The target is a PqqD family protein from Eubacteriales, possibly a single domain of it.

Target sequence: MKIKEGYVLRQVASHWVVLPVGSSCADFNGMLSLNDSGVLLFKALEKGSDRDALADILTAEYDVEREQALADVDEFLDVLVKAGCIAE

Starting nanobody, numbered sequentially rather than by an antibody scheme: QVQLQESGGGSVQPGGSLTLSCAASGYISSIKVTGWFRQAPGKENEGVAAIHIRFGFMTYADSVKGRFTISRDNAKDTVYLRMNSLKPEDTAIYYCASSTTTGGLDSDADYWGQGTQVTVSS

This is the structural model for those sequences.
């Protein structure tokens, strides 16, 4: 799984925002803001990643059990898929 | 059990602003997503905006993009909807809703407030 071409992560004031560039924003009609955990996962997806690798990032950086990390990743990916940001 | 209490509704003229609040109490640690729905007379329930607690995602309906802003006060367990540039078509009962699932917020949300009326008319 990978972030589609035409979406970039930019810091605006005190938060991180996913912004469409060019004509990529048909299903992405608002500002998608991320906290620190979301930024870590988004940056991994910019390079290409999978569900297990994303969960590994969360368990390495936070005190969270792997089963909870997988559930958090599923939530993260579901939002991005519904927003139209995910390729493959 | 979670309880949601909306406040801040009222009447304004077109172009006006209101801020709605949704205070959560009870077993709030179970909440994954909080957001706002609205129902205008004779219309189906419409999702307006949502904020995902874990990662901070904010999403908006097309009809409110650029005019409404959802936010959350982490210290107070309160979610806000700042509504600017209000139009007569924004007239509706606004409901706070929360979900304990990771699938996002939809009309099958787990908890609902009682609603607050927003009326936009000259």

All structures and outcomes here are computed predictions, not laboratory measurements.

Q: In the binder, His52 touches target Val79, Met58 touches target Ser33, and Thr102 touches target Glu75. Phe57 packs against target Leu32, Leu34, Phe76, Val79 and Leu80 and shares a backbone hydrogen bond with Ser33. Is predicted binding enhanced by His52Tyr+Phe57Met+Met58Ser+Thr102Gln?

A: Yes, enhanced, and this variant becomes the reference, the design to build on and compare against. Tyr52 reaches both Glu75 and Val79, Ser58 hydrogen-bonds to Ser33, and Gln102 rests on target Ala71. Met57 keeps the hydrophobic contacts except Leu80 but loses the backbone bond. Broader packing at 52 and a polar partner for Ser33 may help, though the effects cannot be separated.

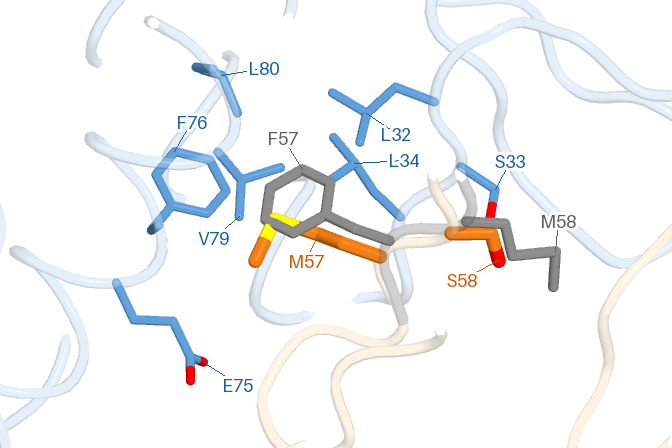
Phe57Met and Met58Ser (old side chains gray, new orange) beside target Leu32, Ser33, Leu34 and Phe76 (blue). In every panel, a dashed line is a polar contact in that particular model; the description keeps to bonds found in a majority of the models.

Q: Binder Phe55 nestles among target Ser37, Gly38, Leu41, Leu58, Asp72 and Phe76, its backbone bonded to that of Asn35, which binder Ile53 only grazes. Is predicted binding lower or higher after Tyr52His+Ile53Gln+Phe55Met+Ser58Leu?

A: Much lower, and the reference stays. No reliable binding arrangement emerges. Methionine may fill the pocket less well than a flat ring, and leucine's side chain cannot hydrogen-bond to Ser33.

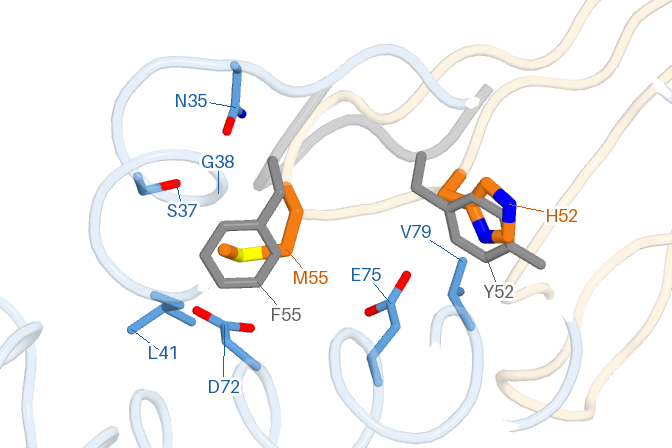
Phe55Met and Tyr52His with target Asn35, Leu41, Glu75 and Val79.

Q: Binder Thr59 brushes target Met31, Leu32 and Val79, next to the Ser58 hydrogen bond and the packing of Met57 and Phe55. Can I order Phe55Trp+Met57Leu+Ser58Pro+Thr59Arg without expecting to lose binding?

A: No, predicted binding drops sharply, with no trustworthy placement on the target. Tryptophan may be too large for the pocket, and proline could distort the backbone running alongside Ser33.

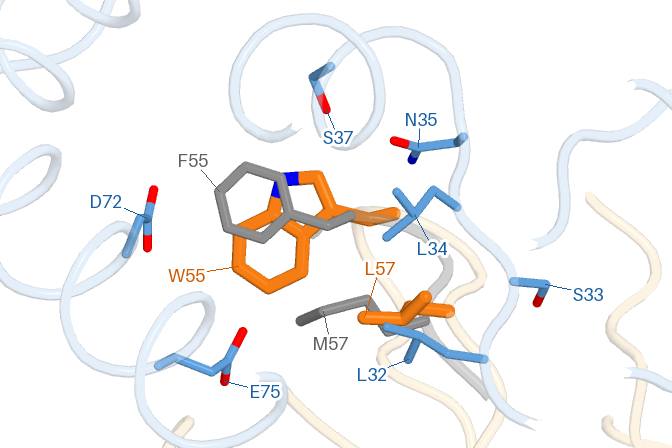
Phe55Trp and Met57Leu laid onto the reference's pose, with target Leu32, Leu34, Asn35 and Asp72.

Q: Binder Phe55 sits in its pocket and Gln102 against target Ala71. If Phe55Tyr+Gln102Ile went in, would the modelled complex be more or less stable?

A: Far less stable, and its geometry is uncertain. Tyrosine adds only a hydroxyl, but a snug, largely nonpolar pocket may offer it neither room nor a partner. Ile102 could also contribute.

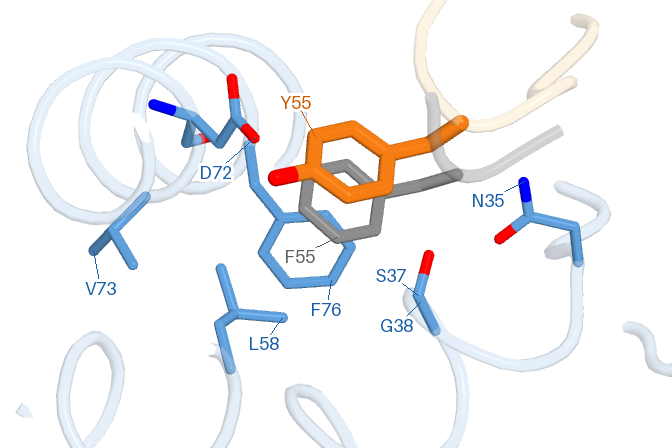
Phe55Tyr with target Gly38, Leu58, Val73 and Phe76.

Q: Binder Arg54 forms a salt bridge with target Asp72 and hydrogen bonds with Asn35 and Ser37, while Ser58 bonds to target Ser33. Does Arg54Tyr+Ser58Leu leave predicted binding unchanged?

A: No, it goes down steeply, and the binder finds no convincing position. Tyrosine lacks a positive charge and leucine a hydroxyl, so two polar attachments are probably lost together.

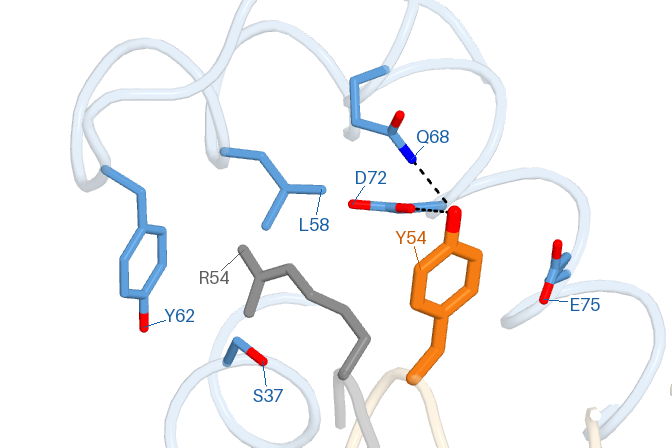
Arg54Tyr with target Ser37, Tyr62 and Asp72.

Q: Binder Gly56 makes a backbone hydrogen bond to target Ser33, just after the pocket-filling Phe55, and Tyr52 covers target Glu75 and Val79. What happens to predicted binding if we go with Tyr52Lys+Phe55Met+Gly56Asn?

A: It gets much weaker, without a dependable model of the complex. Two aromatic rings disappear, and the loop may need glycine's backbone freedom.

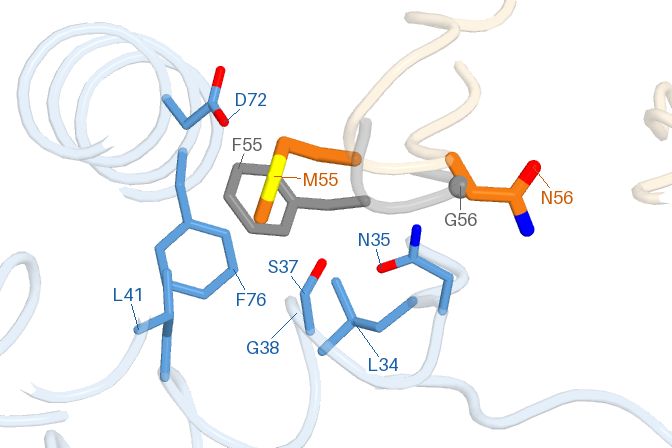
Phe55Met and Gly56Asn with target Leu34, Asn35, Leu41 and Phe76.

Q: Binder Val33, in CDR1, and Ser99 and Thr100, in CDR3, have no lasting contact with the target. Is predicted binding enhanced by Val33Ile+Ser99Thr+Thr100Arg?

A: Yes, enhanced, making this the new reference. Ile33 only skims target Glu75, and the other two remain out of contact. Elsewhere, binder Lys65 gains contact with target Asn29, and Gln102 with Glu75. The substitutions' own contacts do not explain the gain, which may come from subtle repositioning of the loops.

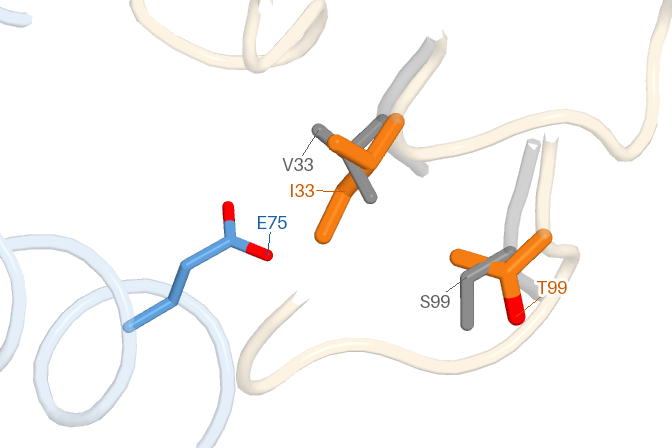
Val33Ile and Ser99Thr with target Glu75.

Q: Binder Phe55 and Gly56 hold target Asn35 and Ser33 through backbone bonds. Is predicted binding lower or higher after Phe55Tyr+Gly56Arg?

A: Far lower, with no credible docking. The hydroxyl may again be unwelcome in the pocket, and arginine could strain a turn suited to glycine.

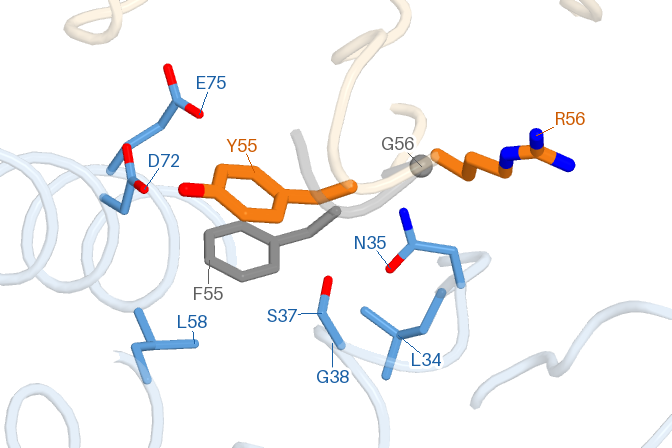
Phe55Tyr and Gly56Arg laid onto the reference's pose, with target Leu34, Asn35, Leu58 and Asp72.

Q: Binder Arg54 pairs with target Asp72, Phe55 packs against target Leu41 and Phe76, and Ser58 bonds to target Ser33. Can I order Arg54Lys+Phe55Thr+Ser58Asn and expect to keep binding?

A: No, binding likely drops a long way, and no clear arrangement is predicted. Lysine keeps the charge but offers less hydrogen-bonding reach than arginine's forked tip, while threonine probably leaves the pocket underfilled.

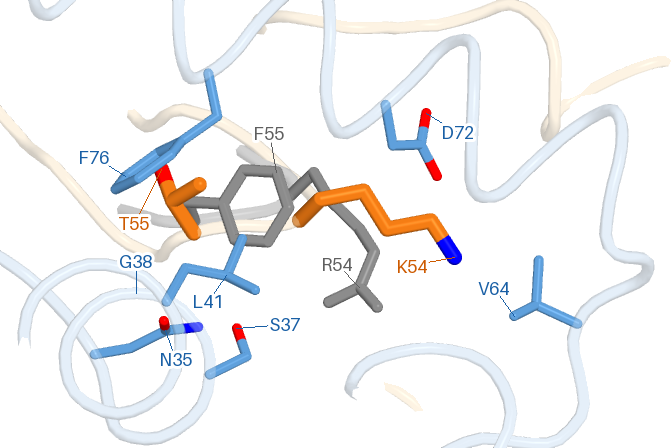
Phe55Thr and Arg54Lys with target Ser37, Leu41, Asp72 and Phe76.

Q: Binder Gln102 now hydrogen-bonds to target Gln68 and Asp72 and packs against Ala71 and Glu75. Met57 covers the target's hydrophobic patch and Ser58 bonds to its Ser33. With Met57Phe+Ser58Thr+Gln102Thr, would the modelled complex be more or less stable?

A: Less stable, so the reference stands. Phe57 regains Leu80 and the Ser33 backbone bond, and Thr58 adds a bond to target Met31's backbone. However, Thr102 retains only the Glu75 contact, which binder Tyr52 loses. Those losses along the target's helix may outweigh the gains.

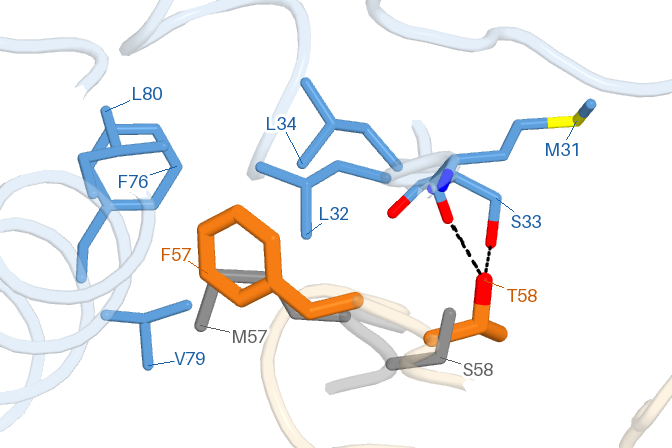
Met57Phe and Ser58Thr with target Met31, Ser33, Phe76 and Leu80.

Q: Binder Tyr52 lies on target Glu75 and Val79, and Phe55 occupies the pocket. Does Tyr52Phe+Phe55Ser leave predicted binding unchanged?

A: No, it falls heavily, and the binder's placement is unresolved. Position 52 keeps its ring, so the cavity left by serine is the likelier cause.

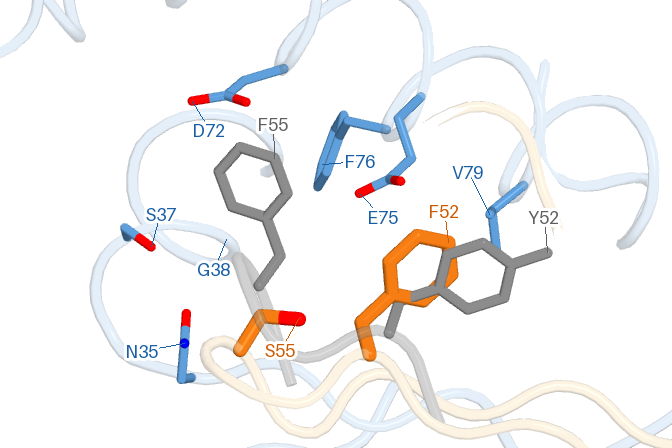
Phe55Ser and Tyr52Phe laid onto the reference's pose, with target Gly38, Glu75, Phe76 and Val79.

Q: Binder Arg54 bonds to target Asn35, Ser37 and Asp72, Ser58 bonds to target Ser33, and Thr59 skims target Val79. What happens to predicted binding with Arg54Tyr+Ser58Asn+Thr59Val?

A: It becomes much weaker, yielding no reliable complex. Position 58 stays polar this time, which adds to the suspicion that losing the salt bridge is costly.

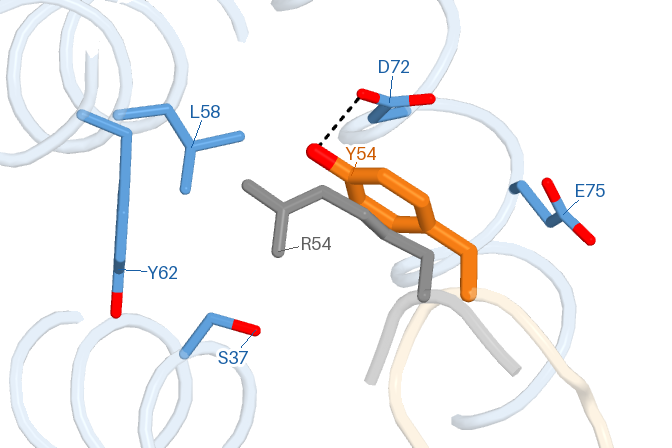
Arg54Tyr with target Ser37, Asp72 and Glu75.

Q: Binder Tyr52, Arg54 and Gln102 all contact the target helix bearing Asp72 and Glu75, and Gly56 bonds to target Ser33. Is predicted binding enhanced by Tyr52Asp+Arg54Tyr+Gly56Gln+Gln102Lys?

A: No, greatly diminished, with no settled position for the binder. Aspartate near Glu75 could be repelled, and both the arginine and the glycine are gone.

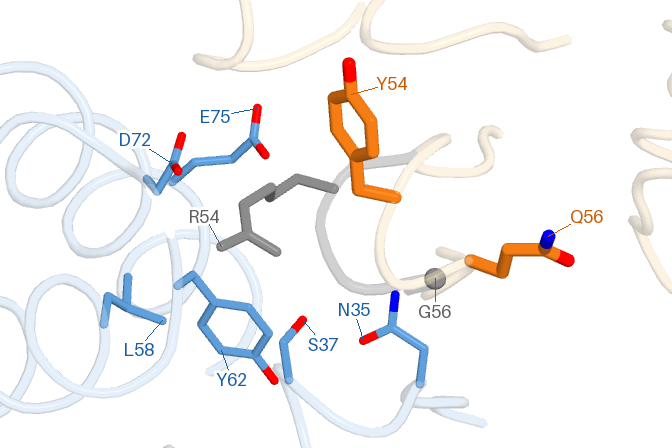
Arg54Tyr and Gly56Gln laid onto the reference's pose, with target Asn35, Ser37 and Asp72.

Q: Binder Tyr52 and Met57 both touch target Val79, and Ser58 bonds to target Ser33. Is predicted binding lower or higher after Tyr52Arg+Met57Phe+Ser58Thr?

A: Lower, so it is not kept. Arg52 forms a salt bridge with target Glu75 but gives up Val79. Phe57 reaches Leu80 and Thr58 keeps the Ser33 bond, while binder Gln102 loses Gln68 and Ala71. An exposed salt bridge may not repay the lost packing. Alternatively, Met57Phe+Ser58Thr may itself be unfavorable, since both variants carrying it fall behind.

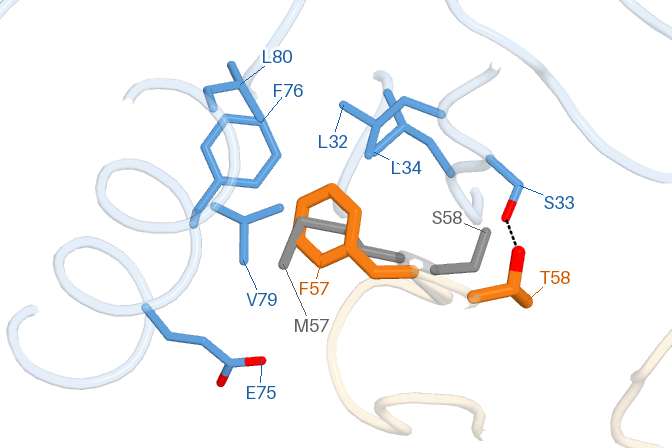
Met57Phe and Ser58Thr with target Leu32, Ser33, Val79 and Leu80.

Q: Binder Phe55 fills the pocket beside target Gly38, and Ser58 bonds to target Ser33. Can I order Phe55Trp+Ser58Asn without expecting weaker binding?

A: No, a large drop is predicted, and the docking is unreliable. Tryptophan's double ring may crowd the pocket, though Asn58 could share the responsibility.

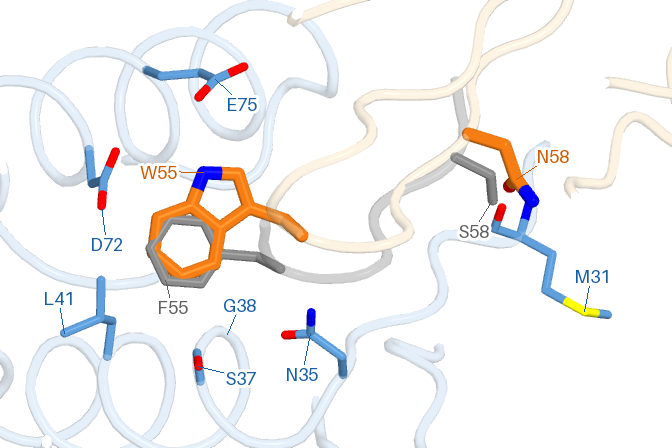
Phe55Trp and Ser58Asn with target Met31, Asn35, Gly38 and Leu41.

Q: Neither binder Lys32 nor Thr101 consistently touches the target. If Lys32Arg+Thr101Ser went in, would the modelled complex be more or less stable?

A: More stable, and this becomes the reference. Arg32 forms a salt bridge with target Asp72, already paired with binder Arg54, while Ser101 stays out of contact. Binder Tyr60 gains target Gly30, and Lys65 loses Asn29. The added salt bridge is a plausible cause, perhaps because arginine's broad tip reaches a carboxylate that lysine misses.

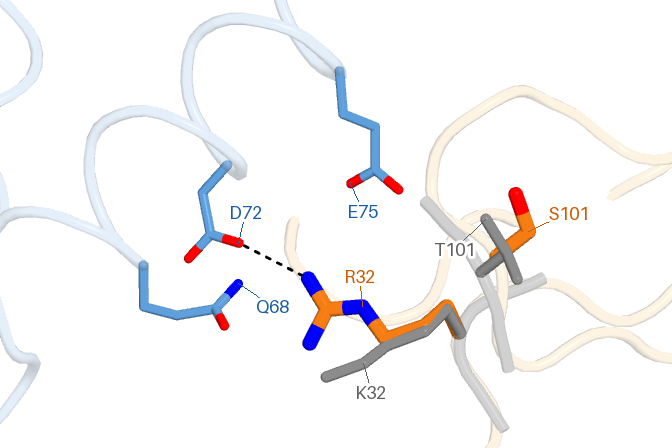
Lys32Arg and Thr101Ser with target Gln68, Asp72 and Glu75.

Q: Binder Tyr52 covers target Glu75 and Val79, Phe55 fills the pocket, Ser58 bonds to target Ser33, and Thr59 grazes Val79. Does Tyr52Phe+Phe55Gly+Ser58Asn+Thr59Asn leave predicted binding unchanged?

A: No, it goes far down, and the binder shifts on the target. Gly55 hardly meets the pocket, Asn59 loses contact, and binder Arg54 gives up its bonds to target Asn35 and Ser37. Phe52 and Asn58 bond to Asn35 instead. The new bonds apparently cannot make up for an emptied pocket.

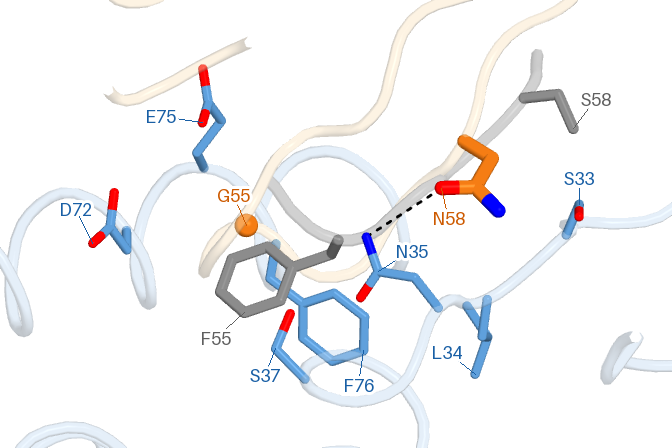
Phe55Gly and Ser58Asn with target Ser33, Asn35, Asp72 and Phe76.

The best design overall carries Lys32Arg+Val33Ile+His52Tyr+Phe57Met+Met58Ser+Ser99Thr+Thr100Arg+Thr101Ser+Thr102Gln. It is predicted to bind far better than the starting nanobody, with moderate confidence in the modelled interface.

Final sequence: QVQLQESGGGSVQPGGSLTLSCAASGYISSIRITGWFRQAPGKENEGVAAIYIRFGMSTYADSVKGRFTISRDNAKDTVYLRMNSLKPEDTAIYYCASTRSQGGLDSDADYWGQGTQVTVSS

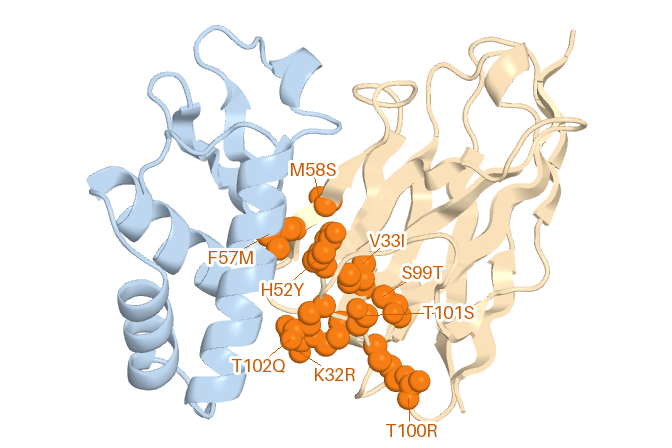
The final complex, target pale blue and binder pale orange, with side chains that differ from the start as orange spheres.

The predictions favor an interface carried by the binder's CDR2: phenylalanine at 55 in the pocket by target Leu41, Leu58 and Phe76, arginine at 54 against Asp72 and Ser37, and glycine at 56 beside Ser33. Around this core they favor tyrosine at 52 over target Glu75 and Val79, flexible hydrophobic methionine at 57 on Leu32, Leu34 and Phe76, and a small hydroxyl at 58 for Ser33. Binder Arg32 and Gln102 give Asp72 further partners.

They argue against replacing binder Arg54, Phe55 or Gly56, even conservatively, since every variant that does so fares far worse. They also discourage trading the reach of Tyr52 or Gln102 for extra contacts elsewhere. Every variant combines substitutions, so these preferences for individual positions remain inferences.